Side-chain replacements in a nanobody directed at an ArsR family regulator

The target is a bacterial transcriptional regulator of the ArsR family, possibly a single domain of the full protein. The binding site is largely helical and brings together residues from both ends of the chain, including a hydrophobic C-terminal tail.

Target sequence: MAKTKISKLAKALADETRCKIFELIAKSKEISCKEITERIGLRQPTISHHLKILTESGLVNVRREGQFHYFSINKKTLAEFSNYLAQFQKAI

Starting nanobody (VHH) sequence: QLQLVESGGGLVQAGGSMRLSCAASRNIAVFMMGWHRQAPGKQRELVAKILLMIPNYADSVKGRFTISRDNTKNTVYLQMNSLKVEDTAVYYCAAFSLITPTTYWGQGTQVTVSS

This is the structural model for those sequences.
Amino acid sequence: MAKTKISKLAKALADETRCKIFELIAKSKEISCKEITERIGLRQPTISHHLKILTESGLVNVRREGQFHYFSINKKTLAEFSNYLAQFQKAI
Amino acid sequence: QLQLVESGGGLVQAGGSMRLSCAASRNIAVFMMGWHRQAPGKQRELVAKILLMIPNYADSVKGRFTISRDNTKNTVYLQMNSLKVEDTAVYYCAAFSLITPTTYWGQGTQVTVSS
């Protein structure tokens, strides 16, 4: 996994609010931006900002259906990142 | 290179509270951060670590100590509550790079718990 990819993934999940959004997406097969906004309780521009960071990192996929955006976990990327981090379990 | 500077140590009575800070010279989002301690005559031991936003604690401090990070301030904290004489040690901040697997250490800060 390239160092720039690892950096984007780490930064994407090194924020408390983004971790909450990520976990909500992970518990759902697919979830809309509207439902994420309602469940997290922040303003939609703030949610959209966090979702952009998650999708640009590759952790979250987005599917458009008309005007609606649906988010789901990128299982391949998550598994690759998880495997990368596992090698450092005993570091520090 | 990454420089780590601990602060907040000192003398405290048993049952008291203290908060340690570790200031990093650059962004820490890509680091696993941690606190170790070394008491006189003992080996250095892990106290707490935080990978991204997921903390882990040594059994001896669970429920009393809390590690947290503020990536916007490049700072890691250790909140120590219900302090015991056994918590007396030099506390070291540590950072492990997830990008270039290398560990960096601070110089340490003394915590002394008196009964």

Both chains are numbered sequentially, without an antibody numbering scheme. All complexes described here are computed models, and the outcomes drawn from them are predictions rather than measurements. Each round alters the parent sequence, meaning the best binder so far, and replacements are carried forward only where stated.

Round 1. Met33→Ala shortens a CDR1 residue that only grazes the target's Ile92. The replacement is predicted to weaken binding. Alanine keeps the marginal contact, but the binder's neighbouring Met32 loses the target's Ala91, which suggests that Met33 helps to position the residues around it.

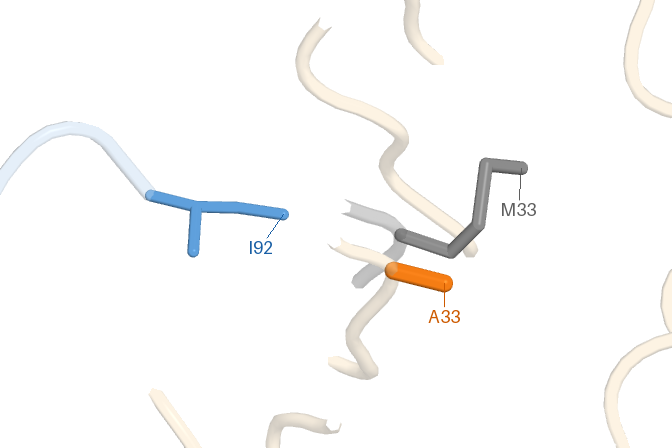
Met33→Ala beside target Ile92, with the old side chain in gray, the new one in orange and the target in blue. In every panel, a dashed line is a polar contact in that particular model; the text goes by what most predictions agree on, which may be fewer bonds.

Round 2. In CDR2, Lys49→Ser replaces a side chain that hydrogen-bonds to the backbone of the target's Gln89. This is predicted to impair binding severely, and the nanobody can no longer be placed reliably on the target. Serine is probably too short to reach the backbone that lysine engages.

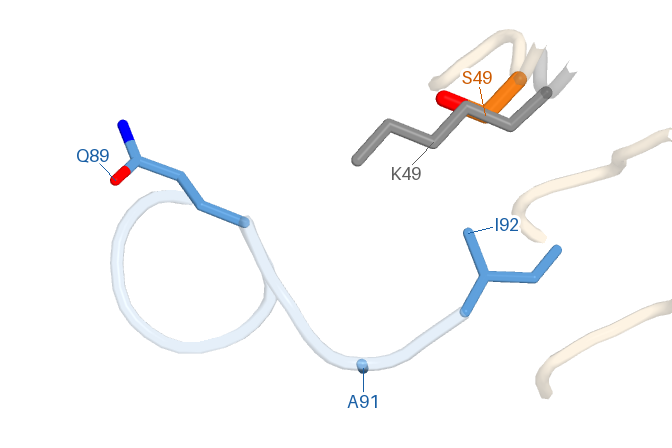
Lys49→Ser with target residues Gln89, Ala91 and Ile92.

Round 3. Ile99→Trp enlarges a CDR3 residue that rests against Lys3, Ile6 and Ser7 of the target's first helix. It is predicted to weaken binding greatly. The model settles on no dependable arrangement, so new contacts cannot be assigned, but the indole may be too bulky for this position.

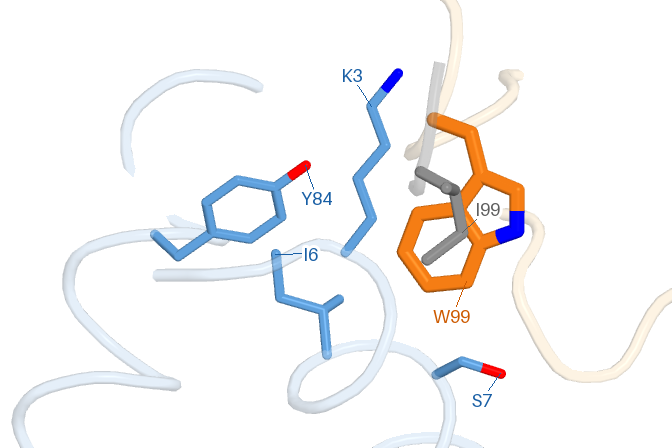
Ile99→Trp with target residues Lys3, Ile6, Ser7 and Tyr84.

Round 4. Ile99→Gln sets a polar side chain against the same target residues, Lys3, Ile6 and Ser7. The change is predicted to impair binding. Glutamine trades that packing for a hydrogen bond to the Lys3 backbone, and the binder's Val30 loses the target's Lys11. The bond apparently does not repay the lost nonpolar contact.

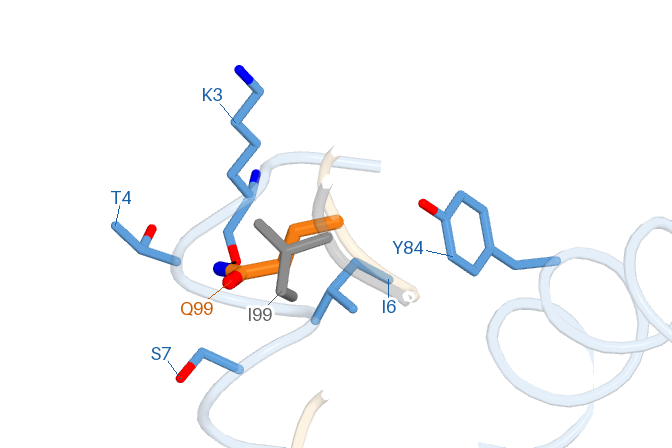
Ile99→Gln with target residues Lys3, Thr4, Ile6 and Ser7.

Round 5. Leu52→Phe and Ile54→Trp are made together in CDR2. Leu52 lies against the target's Ala10, Leu13 and Phe81, whereas Ile54 has no consistent partner. The pair is predicted to improve binding, and both enter the parent sequence. Phe52 keeps the leucine's contacts and adds the target's Leu85. Trp54 covers the target's Leu13, Cys19, Phe22 and Glu23 and hydrogen-bonds to Glu23, while the binder's Ala29 loses the target's Lys11. Burial of more hydrophobic surface is the likely benefit, although this round cannot divide the credit.

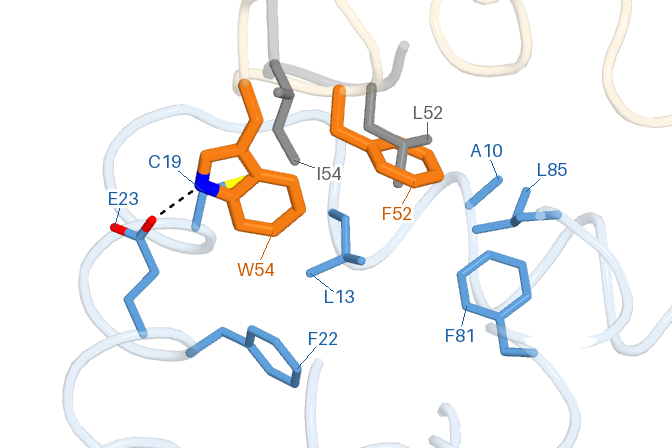
Leu52→Phe and Ile54→Trp with target residues Ala10, Leu13, Cys19, Phe22, Glu23, Phe81 and Leu85.

Round 6. Phe96→Leu and Leu98→Trp are combined in CDR3. Phe96 touches the target's Phe88, Ala91 and Ile92, while Leu98 touches its Leu85 and forms a backbone hydrogen bond with its Tyr84. The combination is predicted to impair binding severely. Those contacts survive, and Trp98 adds the target's Ile6, Ala10, Phe81 and Phe88. Elsewhere, however, the binder's Asn71 loses its hydrogen bond to the backbone of target Ala14, and binder Lys49 and Met53 part from target Ile92 and Asp15, respectively. The nanobody may be shifted as a whole, though neither replacement can be blamed alone.

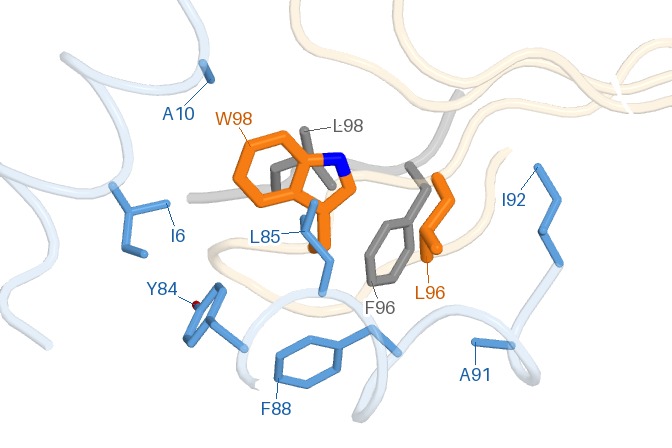
Phe96→Leu and Leu98→Trp with target residues Ile6, Tyr84, Leu85, Phe88 and Ile92.

Round 7. Ile99→Tyr introduces a phenol ring where isoleucine meets the target's Lys3, Ile6 and Ser7. This is predicted to weaken binding sharply. Tyrosine retains Lys3 and Ser7 but not Ile6. Taken with the tryptophan result, this suggests that the position has little room for an aromatic ring.

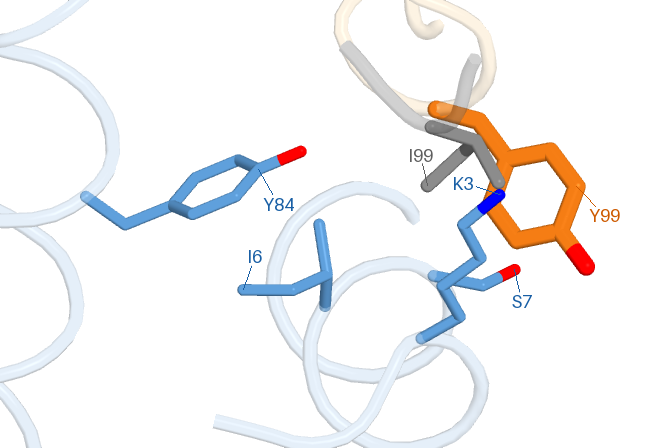
Ile99→Tyr with target residues Lys3, Ile6, Ser7 and Tyr84.

Round 8. Ile99→Val trims one carbon from the same isoleucine, still set against the target's Lys3, Ile6 and Ser7. The replacement is predicted to strengthen binding and joins the parent sequence. Valine touches Lys3 and Ser7, just as tyrosine does, so the contacts alone do not explain the difference. A compact, branched side chain may let the loop sit more comfortably against the helix.

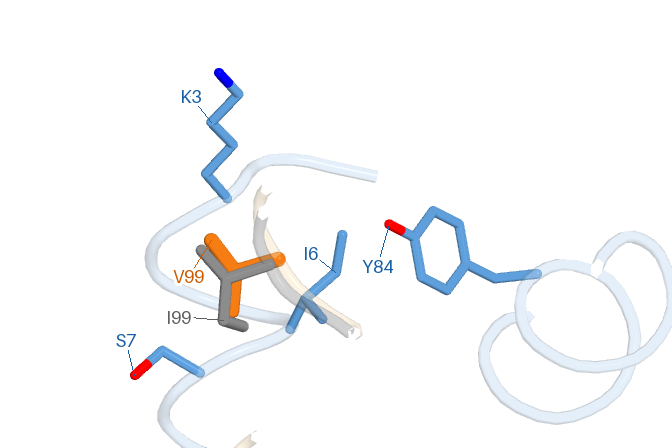
Ile99→Val with target residues Lys3, Ile6, Ser7 and Tyr84.

Round 9. Trp54→Phe changes the ring that spans the target's Leu13, Cys19, Phe22 and Glu23. It is predicted to impair binding. Phenylalanine reaches only Glu23 and, lacking the indole NH, cannot donate a hydrogen bond to it. Both the breadth of tryptophan and its donor group probably matter here.

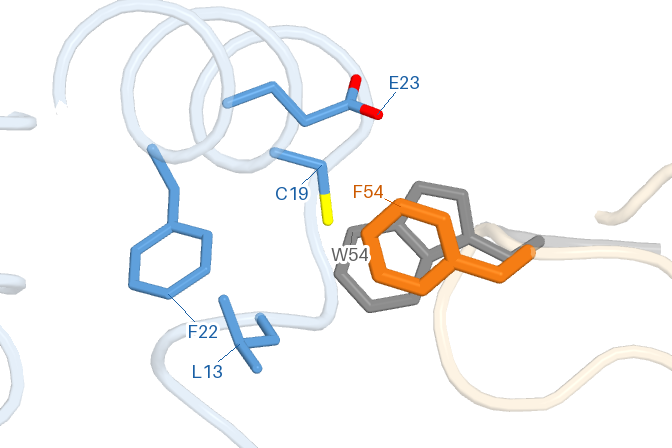
Trp54→Phe with target residues Leu13, Cys19, Phe22 and Glu23.

Round 10. Met32→Ile alters a CDR1 residue in contact with the target's Ile92. The change is predicted to weaken binding. Isoleucine still meets Ile92, but the binder's Val30 separates from the target's Lys11. Branching close to the backbone may disturb a loop that accommodates flexible methionine.

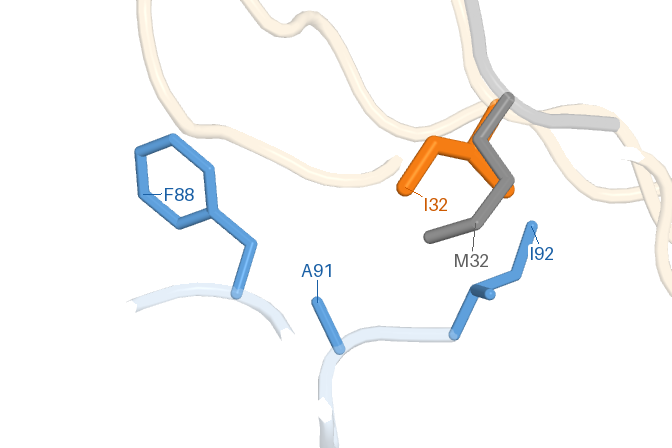
Met32→Ile with target residues Phe88, Ala91 and Ile92.

Round 11. Met33→Ser puts a small polar residue where methionine lightly brushes the target's Ile92. This is predicted to impair binding. The faint contact persists, while the binder's Phe52 loses the target's Leu85. Since alanine and serine both cost contacts elsewhere, the bulk of Met33 plausibly supports the binding surface from behind.

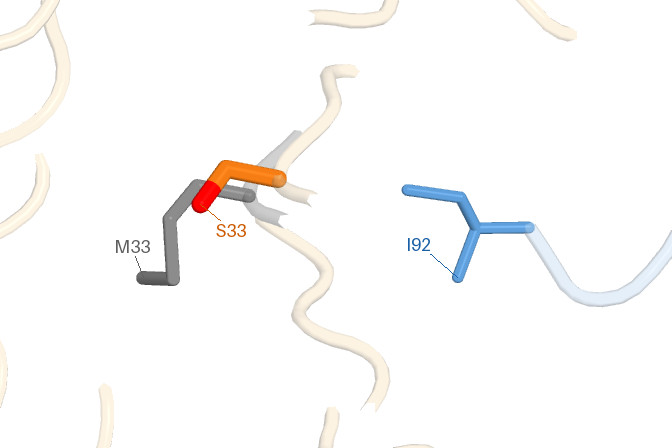
Met33→Ser with target residue Ile92.

Round 12. Met53→Val shortens a CDR2 residue lying across the target's Asp15, Glu16 and Cys19. It is predicted to leave binding about the same, and methionine stays. Valine keeps Glu16 and Cys19 but not Asp15. The binder's Phe52 loses target Leu85 as the binder's Thr100 gains target Lys3, so small losses and gains may cancel.

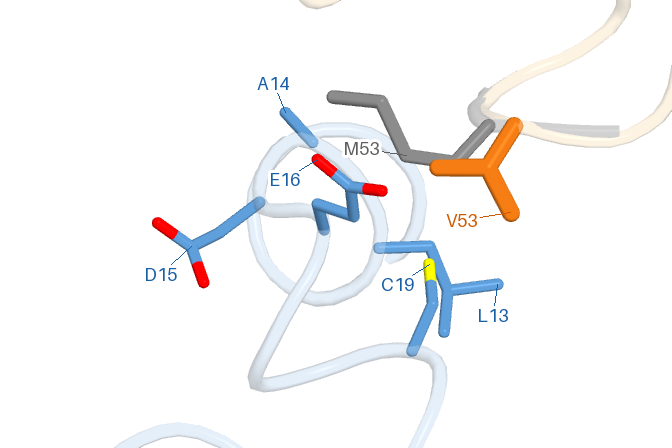
Met53→Val with target residues Asp15, Glu16 and Cys19.

Round 13. Val30→Glu brings a charge to a CDR1 position that touches the target's Ser7, Ala10 and Lys11. Predicted binding is essentially unchanged, and valine is retained. Glutamate hydrogen-bonds to Ser7 and forms a salt bridge with Lys11, but gives up Ala10. The cost of removing water from the charged groups may offset the new bonds.

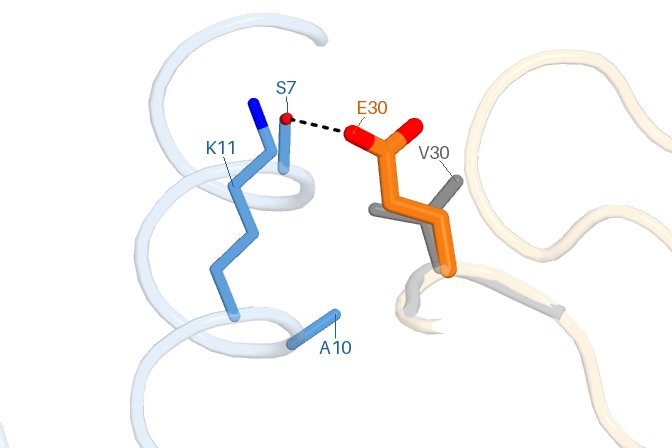
Val30→Glu with target residues Ser7, Ala10 and Lys11.

Round 14. Leu98→Phe replaces the residue that contacts the target's Leu85 and makes a backbone hydrogen bond with its Tyr84. The replacement is predicted to weaken binding. Both interactions remain, but the binder's Lys49 loses the target's Ile92, as in round 6. A larger residue at position 98 may unsettle the fit around the target's tail.

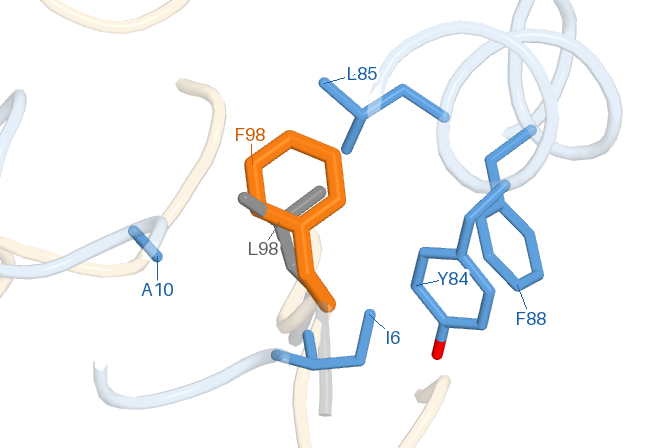
Leu98→Phe with target residues Tyr84, Leu85 and Phe88.

Round 15. Met53→Tyr places an aromatic ring where methionine meets the target's Asp15, Glu16 and Cys19. This is predicted to improve binding, and the variant becomes the parent sequence. Tyrosine holds those contacts and adds the target's Ala14, although binder Lys49 and Phe52 lose target Ile92 and Leu85, respectively. The flat ring probably covers this turn between helices more fully than methionine or valine.

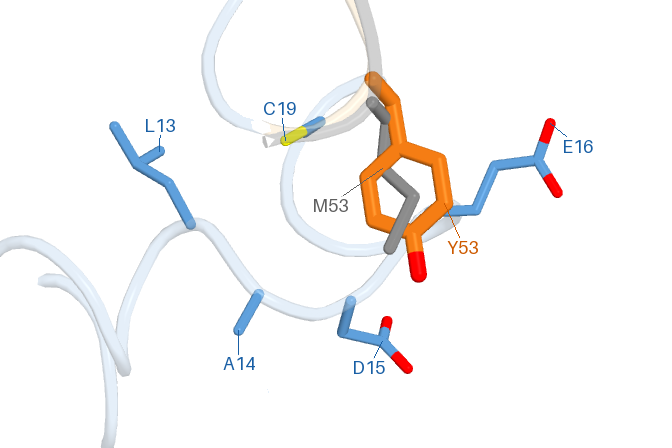
Met53→Tyr with target residues Ala14, Asp15, Glu16 and Cys19.

Round 16. Tyr53→Glu exchanges the ring lying over the target's Ala14, Asp15, Glu16 and Cys19 for a carboxylate. It is predicted to weaken binding greatly. The new residue touches only Glu16 and Cys19, with its negative charge close to that of Glu16. Repulsion, compounded by reduced coverage, is the likely cause.

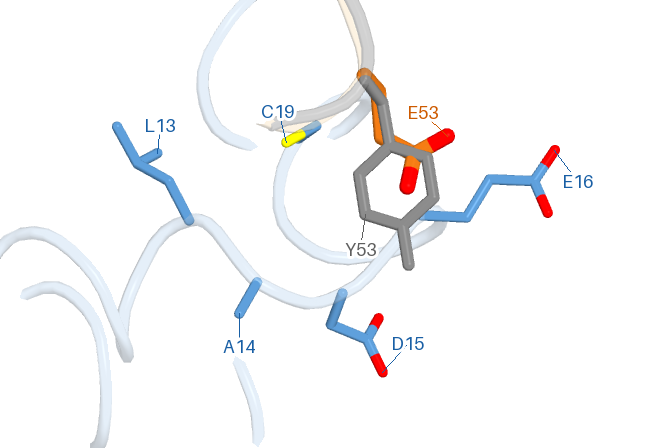
Tyr53→Glu with target residues Ala14, Asp15, Glu16 and Cys19.

Round 17. Ala94→Ile enlarges a CDR3 residue that abuts the target's Ile92. The change is predicted to have little effect on binding and is not kept. Isoleucine has the same partner, which the binder's Lys49 also regains, but the binder's Thr103 loses a hydrogen bond to the backbone of target Ala91. The exchange appears roughly even.

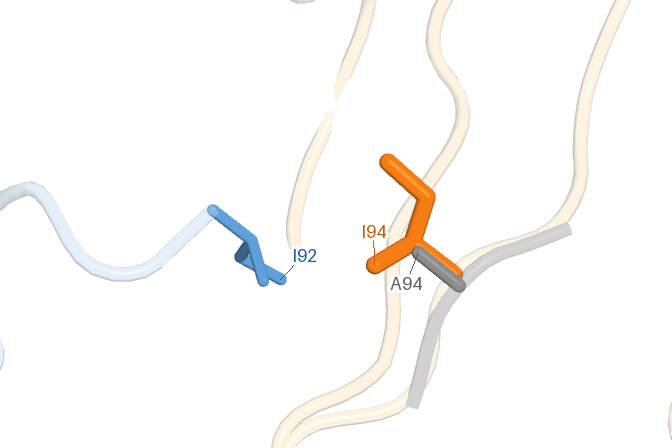
Ala94→Ile with target residue Ile92.

Round 18. Thr100→Lys adds a positive charge at a CDR3 position in glancing contact with the target's Lys3. Binding is predicted to stay much as it is, so threonine remains. The lysine finds no lasting partner, while binder Lys49 regains target Ile92. Position 100 probably faces mostly solvent.

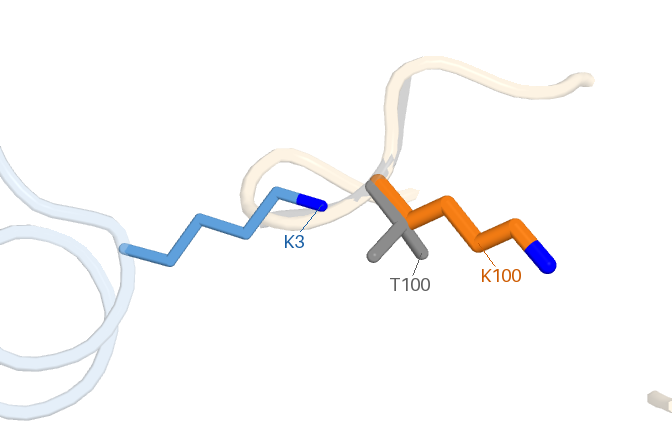
Thr100→Lys with target residue Lys3.

Round 19. Ala29→Asp introduces an acidic side chain in CDR1, where alanine skims the target's Ala10 and Ala14. It is predicted to make little difference to binding and is not adopted. Aspartate settles against Ala14, while the hydrogen bond from binder Thr103 to target Ala91 disappears, perhaps cancelling any benefit.

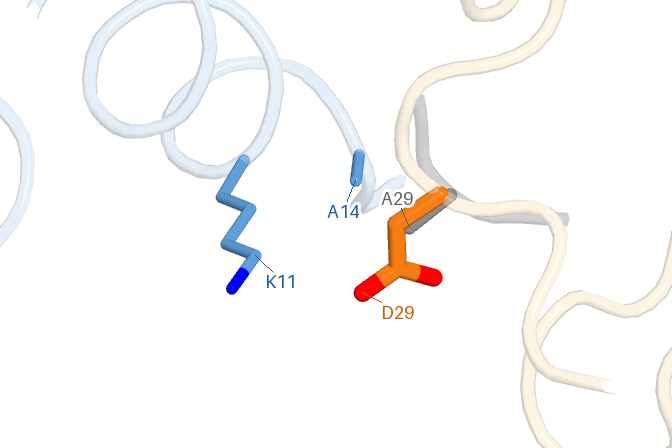
Ala29→Asp with target residues Lys11 and Ala14.

The best design overall is that of round 15, which carries Leu52→Phe, Met53→Tyr, Ile54→Trp and Ile99→Val. Together these replacements are predicted to strengthen binding greatly over the starting nanobody, and the interface is modelled with confidence.

Final nanobody sequence: QLQLVESGGGLVQAGGSMRLSCAASRNIAVFMMGWHRQAPGKQRELVAKILFYWPNYADSVKGRFTISRDNTKNTVYLQMNSLKVEDTAVYYCAAFSLVTPTTYWGQGTQVTVSS

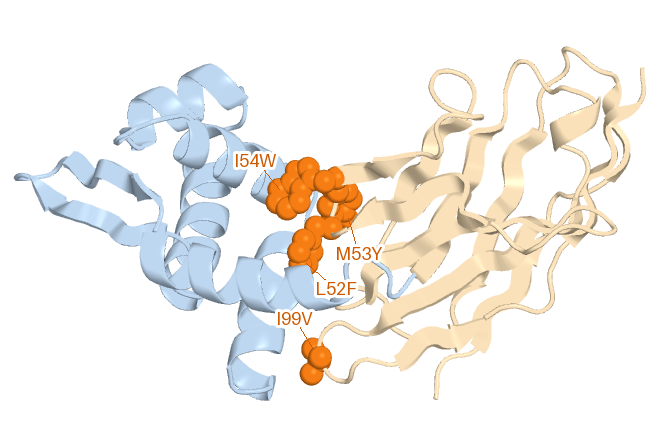
The final complex, with the target in pale blue, the binder in pale orange and the side chains that differ from the start as orange spheres.

Against this target, the predictions favor an aromatic CDR2. Tryptophan suits binder position 54, where it covers the target's Leu13, Cys19 and Phe22 and bonds to its Glu23. Tyrosine suits position 53, over the target's Ala14 to Glu16 and Cys19. The binder's Phe52 fits against target Ala10, Leu13 and Phe81, although its separate contribution is untested. In CDR3 the preference is for aliphatic residues of modest size, with leucine at 98 and valine at 99.

Around the target's C-terminal end, the models favor keeping the binder's Lys49 for its hydrogen bond to the target backbone, along with methionines at 32 and 33. The binder's His36, Ala94, Phe96, Pro101 and Thr103 complete that surface. Charges introduced at binder positions 29, 30 and 100 bring no predicted gain, even when a salt bridge forms. The changes to avoid, on these predictions, are a negative charge at 53, a smaller ring at 54, aromatic bulk at 98 or 99, glutamine at 99, isoleucine at 32, and short side chains at 33 or 49.